# Side-chain changes in a minibinder against lumazine synthase

The target is 6,7-dimethyl-8-ribityllumazine synthase from Verrucomicrobiota, an enzyme of riboflavin biosynthesis. The site takes in an exposed strand, the helix beside it and a second helical patch nearby.

Target sequence: MKPAIGIAASLFNKEYVDGLIDCALLHLKGCAVDIVRVPGAFELPLATQRLLARKDIRAVIAFGVIWQGRTAHADLIGQAATRALMDLMLRFDKPVIHQILMVRTEAQAKARCFGKTLNRGTEAAHAVKHLLSMDGTSPKSKISKLQ

Starting binder, 94 residues: MERERIDVPDSDEGELTVLLERLERRIKDIEKNGGRESVRNAWRNFKEQARGFLRRVEEMPDRYEDNFERESKRFGIEKLERELRRIMERAERR

This is the structural model for those sequences.
């Protein structure tokens, strides 16, 4: 199986998260991408862990959108998922790009998911390509053609 | 857990084709599964994203190496633009 980039993406706030995925794909030309959907941000660490355990997965992007300040529950989920993703990246020694967005308004979500300048999907794709090019973990395979 | 595998083509036309197919699936999902408020929000957000794709298609440079390849890719781009316009028109009727 050829090397791939994993995307773990929540179904909660699906329209915004789908925008993040599509914007990332715009900048992953020539890559194999394996997308896993989970109900919400709390499940993103599990999906990320399962992707990281696969030998063909070289990096994982985690996408979610949480409405900041709407409930204490939502804020706690965002914090817990963020810490878990950091631990997973260090444990597996593979890039994990965190893009669980904590936004207060619909305008903020649109700017980050659909916009040009502040687009977090675009940022995630650039980050994963940068990190993979740094340590030579992508030999002359198709994933190393991220030009 | 839902899973999807995408091999993103390394050509501009191929990449845009994959992205247009994903947009069309999103429209179908919205038409089948959304409540009224969710449908309205998703259509608005989709329309904003589709405008970005249309702008990118219109700005695509002519980087073709020979006459046959140039004509084939130009026809492919025109087809993609028509399909994106159809998707945009469907979204605007919601």

The binder's N-terminal strand pairs with the target strand running from G30 to R37. Its first helix lies across target D18 to K29, and its second reaches target L26, K110 and F114.

All structures and outcomes here come from computation, not from experiments. Each variant changes the binder and is compared with the baseline, the best design up to that point.

## 1. R56V

This variant outperforms the starting design in silico and becomes the baseline. In the binder's second helix, R56 packs against target L26, which the shorter valine only grazes. Binder F53 gains packing against target D22. A small adjustment of the helix may be responsible, but the contacts give no clear explanation.

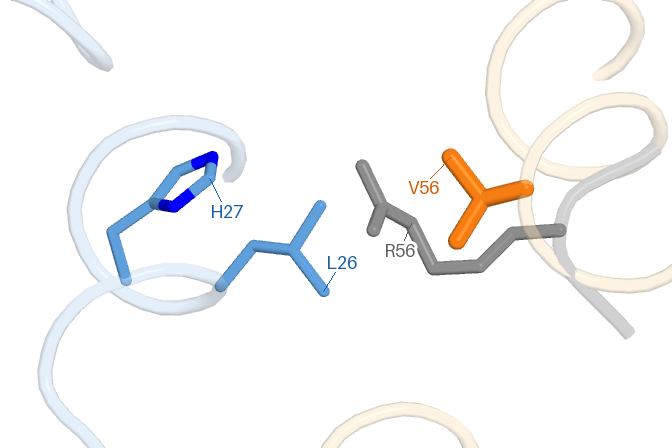
R56V beside target L26 and H27, with the old side chain gray, the new one orange and target residues blue. Dashes in these pictures mark polar contacts in a single prediction; some don't hold up in repeat predictions, and the text doesn't count them.

## 2. M1N, D7V and P9Y

Together these changes are predicted to be strongly deleterious, so the baseline stays. The variant has no reliable bound pose. In the baseline, binder M1 packs on target V36 and V38, strand residue D7 makes little contact, and loop residue P9 forms a backbone hydrogen bond with target G30. Losing a hydrophobic tip or proline's rigidity could matter, but the effects cannot be separated.

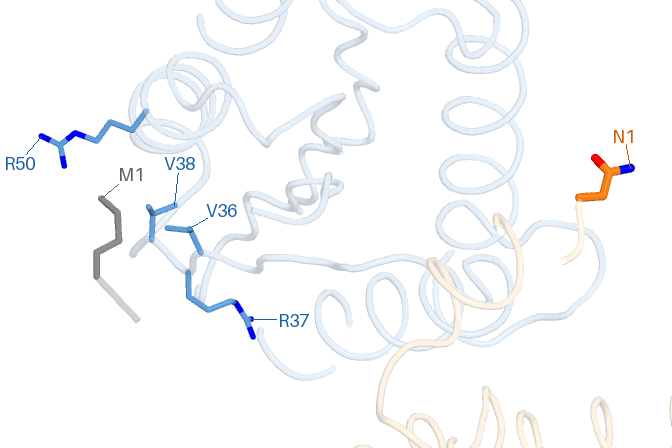
M1N, laid onto the earlier design's pose, near target V36, R37, V38 and R50.

## 3. E2N, L19V and N41R

This combination is expected to enhance affinity, and all three changes carry forward. Binder N2 keeps the glutamate's backbone hydrogen bond and packing with target R37. In the first helix, V19 packs on target D22 and L26 as leucine does. In the second, R41 forms a salt bridge with target E15, where asparagine has no steady contact.

Binder E15 also gains packing on target H27 and a hydrogen bond to the target L28 backbone, while binder N45 loses its hydrogen bond to target Y16. No single change can take the credit.

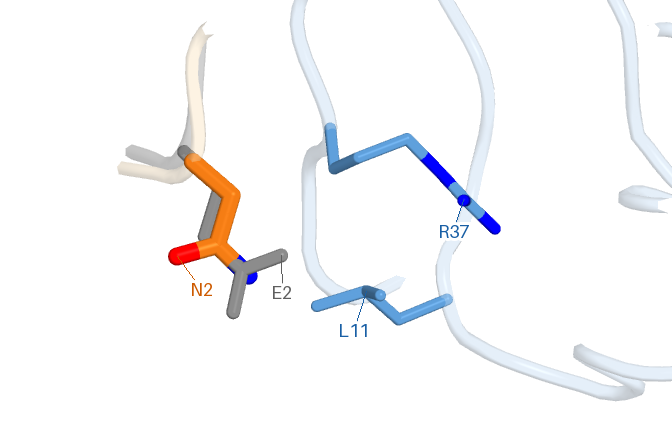
E2N alongside target L11 and R37.

## 4. R5H, I6M and F53H

The variant underperforms badly in silico, with no dependable pose, and is dropped. On the baseline's strand, R5 forms a salt bridge with target D34, and I6 packs on target L25 while pairing with the V33 backbone. In the second helix, binder F53 covers target D22, C23 and L26. A more flexible methionine and a more polar histidine may serve these packing roles poorly.

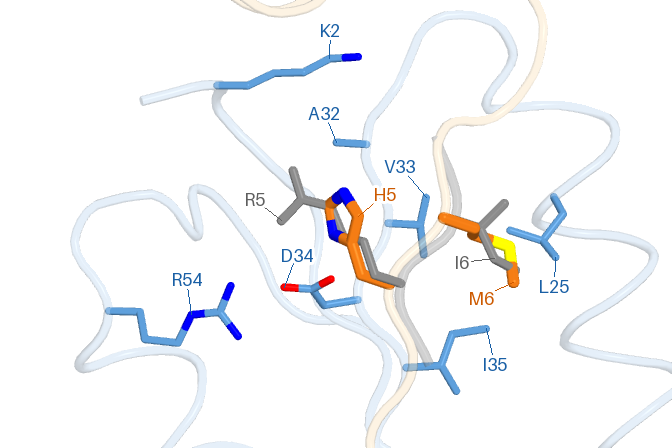
I6M and R5H near target L25, V33, D34 and R54.

## 5. V19F

This single change is expected to reduce affinity sharply, so valine stays. Phenylalanine packs on the same target residues, D22 and L26. Elsewhere, binder E4 loses packing on target I35, and binder E15 trades packing on target H27 for a hydrogen bond to its backbone. The ring may be too bulky for a spot that accommodates valine or leucine.

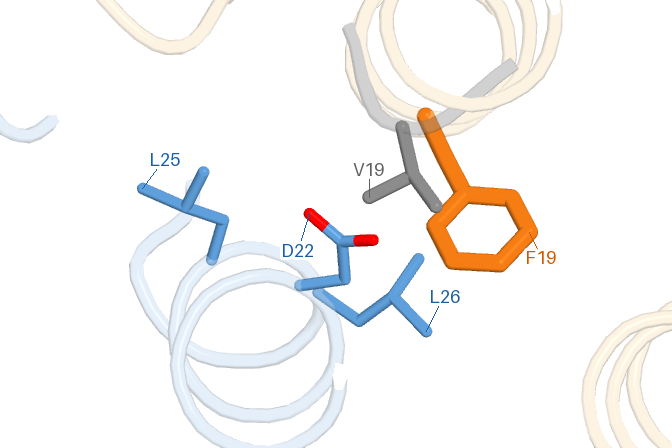
V19F against target D22, L25 and L26.

## 6. R3M, E4D and R22V

These changes are predicted to be highly deleterious and are not kept. No convincing pose emerges. On the baseline's strand, R3 sits near the like charge of target R54, and E4 pairs with and packs on target I35. In the first helix, binder R22 forms a salt bridge with target D22 and packs on L25. Valine has neither the charge nor the reach for that job, which may contribute.

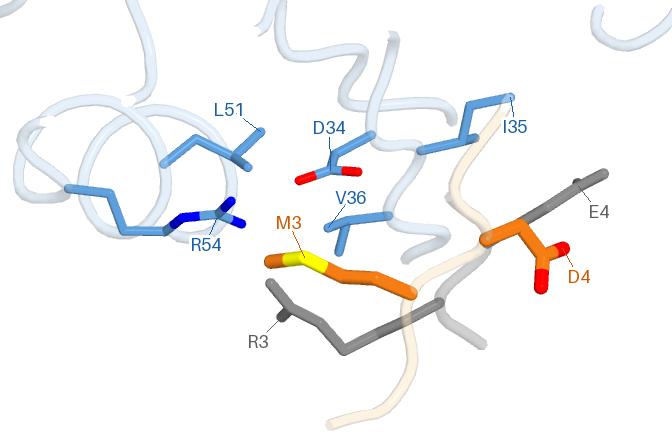
R3M and E4D near target D34, I35, V36 and R54.

## 7. R5G, L16A and E59K

A large drop in affinity is expected, and the baseline is unchanged. The binding pose is uncertain, but each change alters a baseline contact: binder R5 with target D34, first-helix L16 with target L26, and second-helix E59 with target K116. Glycine tends to destabilize strands, alanine offers less hydrophobic surface, and lysine would put a like charge where a salt bridge was. Any of these could be costly.

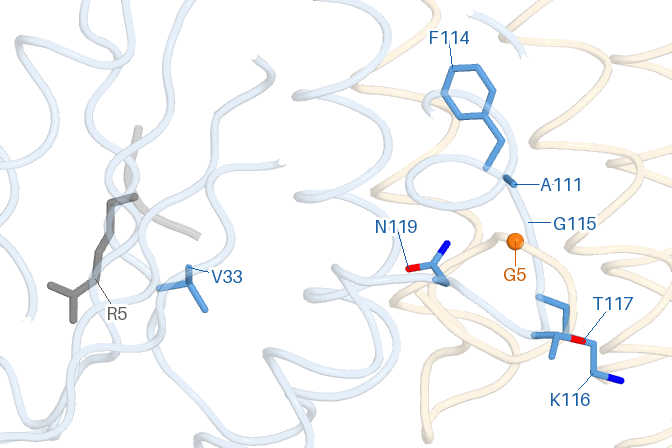
R5G, laid onto the earlier design's pose, with target V33, F114 and K116 among the residues drawn.

## 8. E4M, D12N and E15D

This variant falls far below the baseline in silico and is discarded. Binder M4 keeps the backbone pairing with target I35 but loses the packing. In the first helix, N12 makes a neutral hydrogen bond to target K29 in place of a salt bridge.

Binder D15 retains only packing on target L26, losing glutamate's packing on H27 and K29 and its hydrogen bonds to the L28 and K29 backbone. Aspartate is probably too short to reach them. Binder I6 also leaves target L25, and a new salt bridge from binder R5 to target D56 does not compensate.

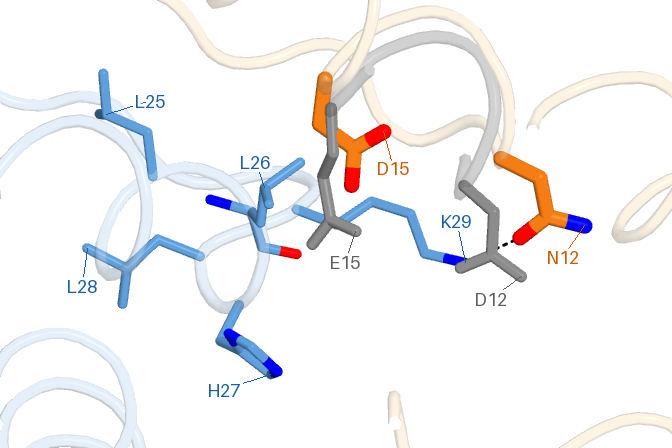
E15D and D12N beside the target stretch from L25 to K29.

## 9. I6L, D7V and E15L

The set is predicted to be deleterious and does not carry forward. Binder L6 keeps its backbone bond to target V33, but its packing shifts from L25 to V33. Binder V7 adds packing on target A32. Binder L15 still packs on target L26 and K29, yet its hydrocarbon side chain cannot hydrogen bond to the L28 and K29 backbone, one plausible source of the loss.

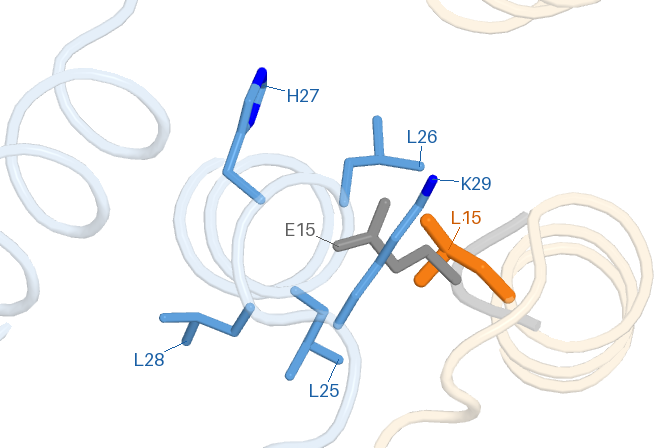
E15L next to target L26, H27, L28 and K29.

## 10. P9T, D12P and R44W

In silico this variant underperforms by a wide margin, and it is set aside. No trustworthy pose is found. In the baseline, binder P9 bonds to the target G30 backbone, D12 forms a salt bridge with target K29, and second-helix R44 lies near the like charge of target K110. Tryptophan would remove that repulsion, but moving a proline from position 9 to 12 removes the acid and may reshape the strand-to-helix junction.

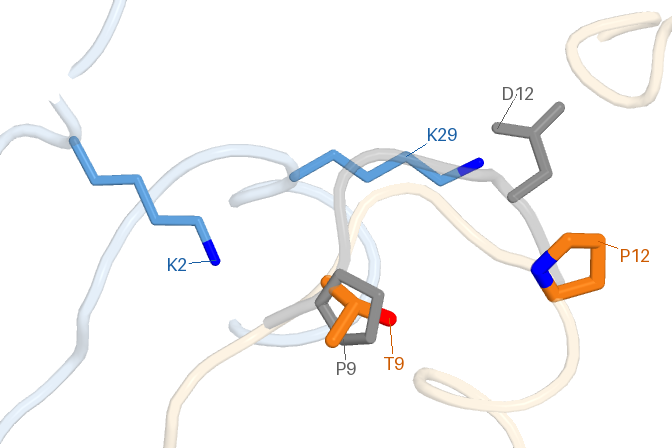
P9T and D12P near target K2 and K29.

## 11. R5L

This change is predicted to be neutral, and the baseline keeps arginine. Leucine still packs on target D34, giving up both the salt bridge to it and the repulsion from target R54. Binder R3 takes over the D34 salt bridge, and binder D7 and V8 gain contacts with target K2. These trades may cancel, suggesting that position 5 does not need a charge.

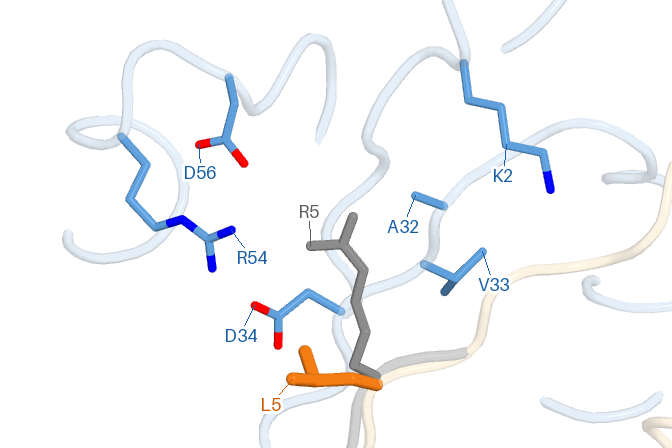
R5L near target D34, R54 and D56.

## 12. N2Q

Predicted affinity is essentially unchanged, so asparagine stays. Both amides, in the binder's N-terminal loop, pack on target R37 and share a backbone hydrogen bond with it. A main-chain bond depends little on side-chain length, which probably explains the tolerance.

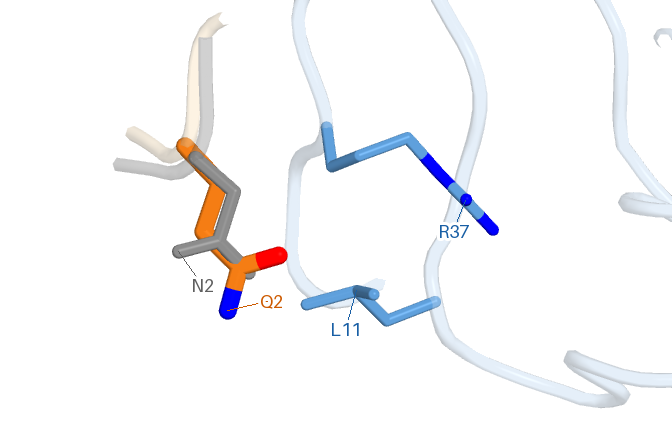
N2Q alongside target L11 and R37.

## 13. E15W

Tryptophan is expected to reduce affinity and is not adopted. It packs on target L26 and K29 but loses the H27 contact and the hydrogen bonds to the L28 and K29 backbone. Three more packing contacts disappear: binder E4 with target I35, binder I6 with target L25, and binder V19 with target D22. The large ring seems to disturb the fit without replacing the carboxylate's role.

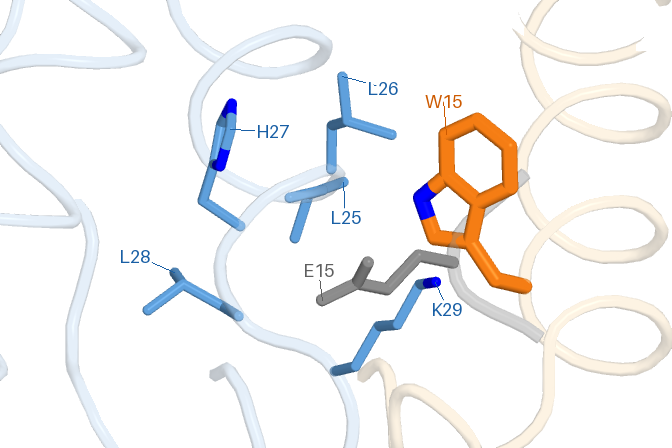
E15W beside the target stretch from L25 to K29.

## 14. V56R

Restoring arginine outperforms the baseline in silico, and this variant takes its place. Valine has no steady contact here, whereas R56 packs on target L26 and hydrogen bonds to its backbone. Binder E48 gains packing on target F114, and binder R55 bonds to that residue's backbone. Binder E15 and F53 lose packing on target H27 and C23, respectively.

This reverses variant 1, but the starting arginine lacks the L26 hydrogen bond. The changes from variant 3 may let it sit more favorably.

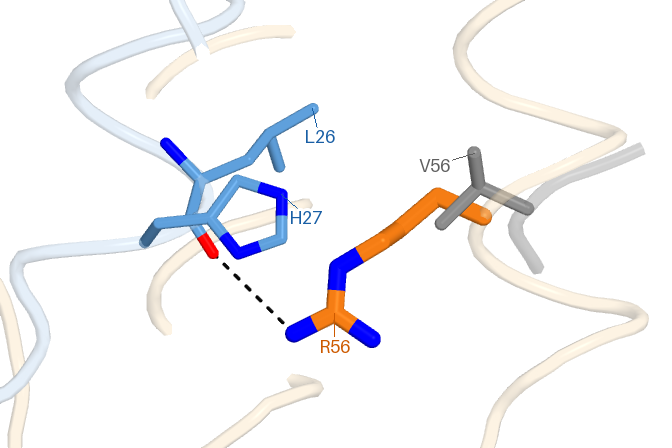
V56R beside target L26 and H27.

## 15. E15A

The alanine variant underperforms in silico, so glutamate remains. Binder A15 touches only target L26, losing the K29 packing and both backbone hydrogen bonds. In the second helix, binder E48 and R55 lose their contacts with target F114, although N45, Q49 and F53 gain others. Since both smaller and larger replacements fall short, glutamate's hydrogen bonding probably matters more than its bulk.

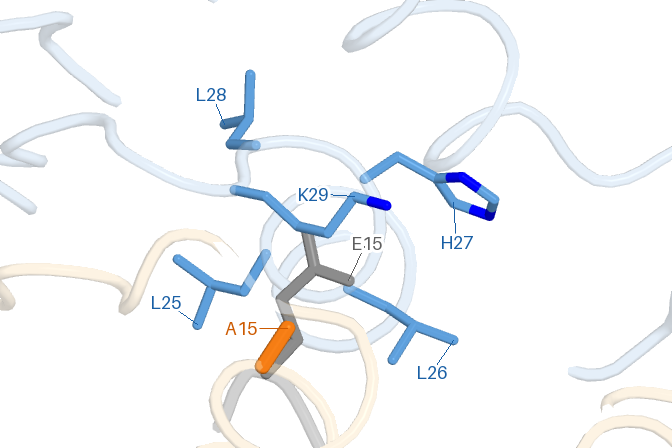
E15A near target L26, L28 and K29.

## 16. D7E, E48V and G52N

Affinity is expected to fall substantially, and none of the changes is kept. The longer binder E7 reaches target K2 for a salt bridge. In the second helix, V48 keeps the packing on target F114 but loses the salt bridge with K110. Binder N52 bonds to the target F114 backbone, which glycine hardly contacts, while binder R55 loses its own bond there. The lost charge pair or crowding at position 52 may outweigh the additions.

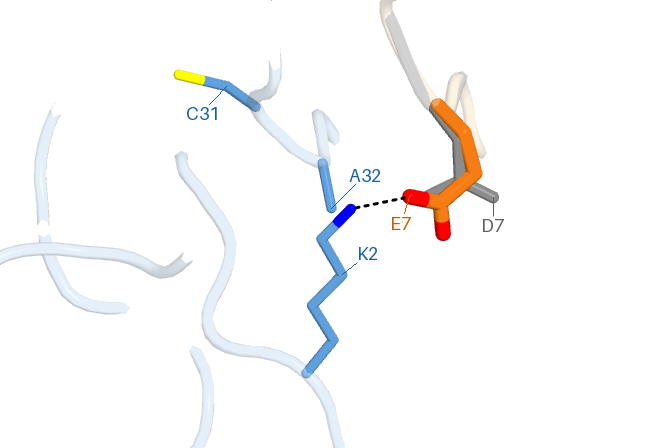
D7E near target K2, C31 and A32.

## 17. R56T

Threonine is predicted to be strongly deleterious, and arginine stays. The short side chain only brushes target L26 and makes no bond to its backbone. Binder R55 loses its bond to target F114 and binder R5 its packing on target D34, though binder Q49 gains a hydrogen bond to target D22. Reach appears important in this background, but variant 1 shows that it is not a general requirement.

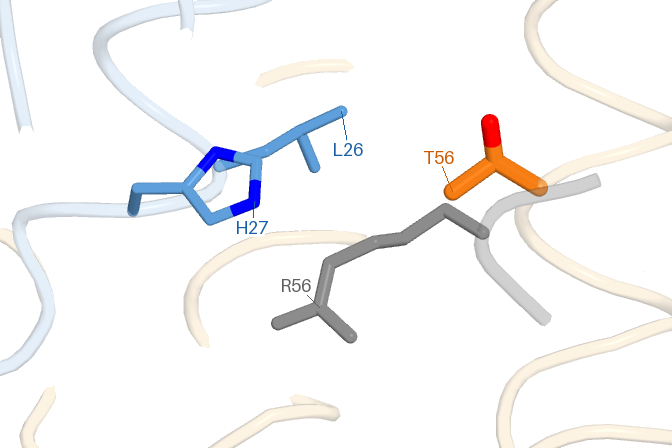
R56T beside target L26 and H27.

## 18. R5N, D12L and R22K

This variant does far worse than the baseline in silico and is rejected. It gives no credible pose. In the baseline, binder R5 packs on target D34, while D12 and R22 form salt bridges with target K29 and D22. Leucine cannot pair with a charge, and lysine lacks arginine's broad hydrogen-bonding group, but neither change is tested alone.

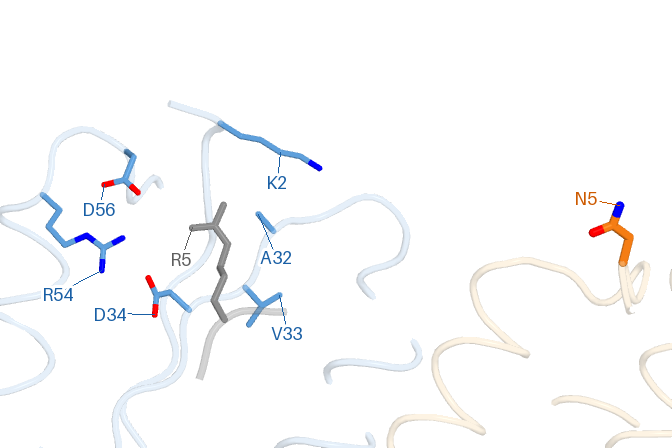
R5N, laid onto the earlier design's pose, near target D34, R54 and D56.

## What this target wants from a binder

The best design is variant 14, which differs from the start by E2N, L19V and N41R. It far outperforms the start in silico, and its modelled interface is confident.

Final sequence: MNRERIDVPDSDEGELTVVLERLERRIKDIEKNGGRESVRRAWRNFKEQARGFLRRVEEMPDRYEDNFERESKRFGIEKLERELRRIMERAERR

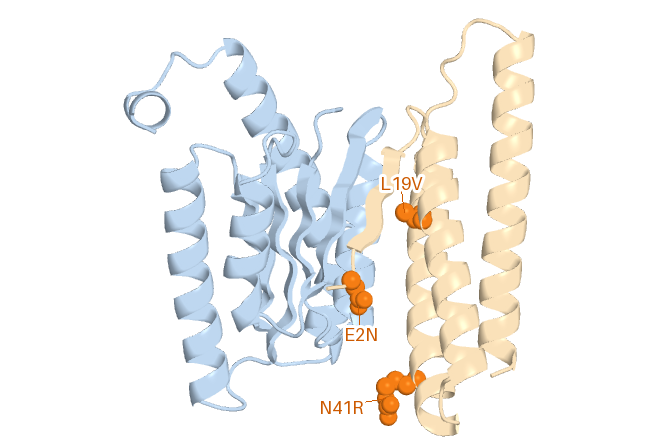
The final complex, with the target pale blue, the binder pale orange and side chains that differ from the start as orange spheres.

The predictions favor a binder strand whose positions 2, 4, 6, 8 and 9 pair with the target backbone, with a hydrophobic residue such as I6 against target L25. Position 2 accepts either amide, and position 5 tolerates leucine.

Around target L26, they favor glutamate at binder position 15 to bond with the L28 and K29 backbone, and a modest aliphatic side chain at 19. Binder L16 and F53 complete the packing. In the final background, position 56 prefers arginine, which reaches the L26 backbone.

Charge pairs surround this patch: binder D12 with target K29, binder R22 with target D22, binder R26 with target D18 and D22, binder E48 with target K110, and binder E59 with target K116. None is tested in isolation, and the salt bridge from binder R41 does not persist in the final model.

The predictions argue most clearly against phenylalanine at binder position 19, threonine at 56, and replacements at 15 that give up the hydrogen bonds to the target backbone.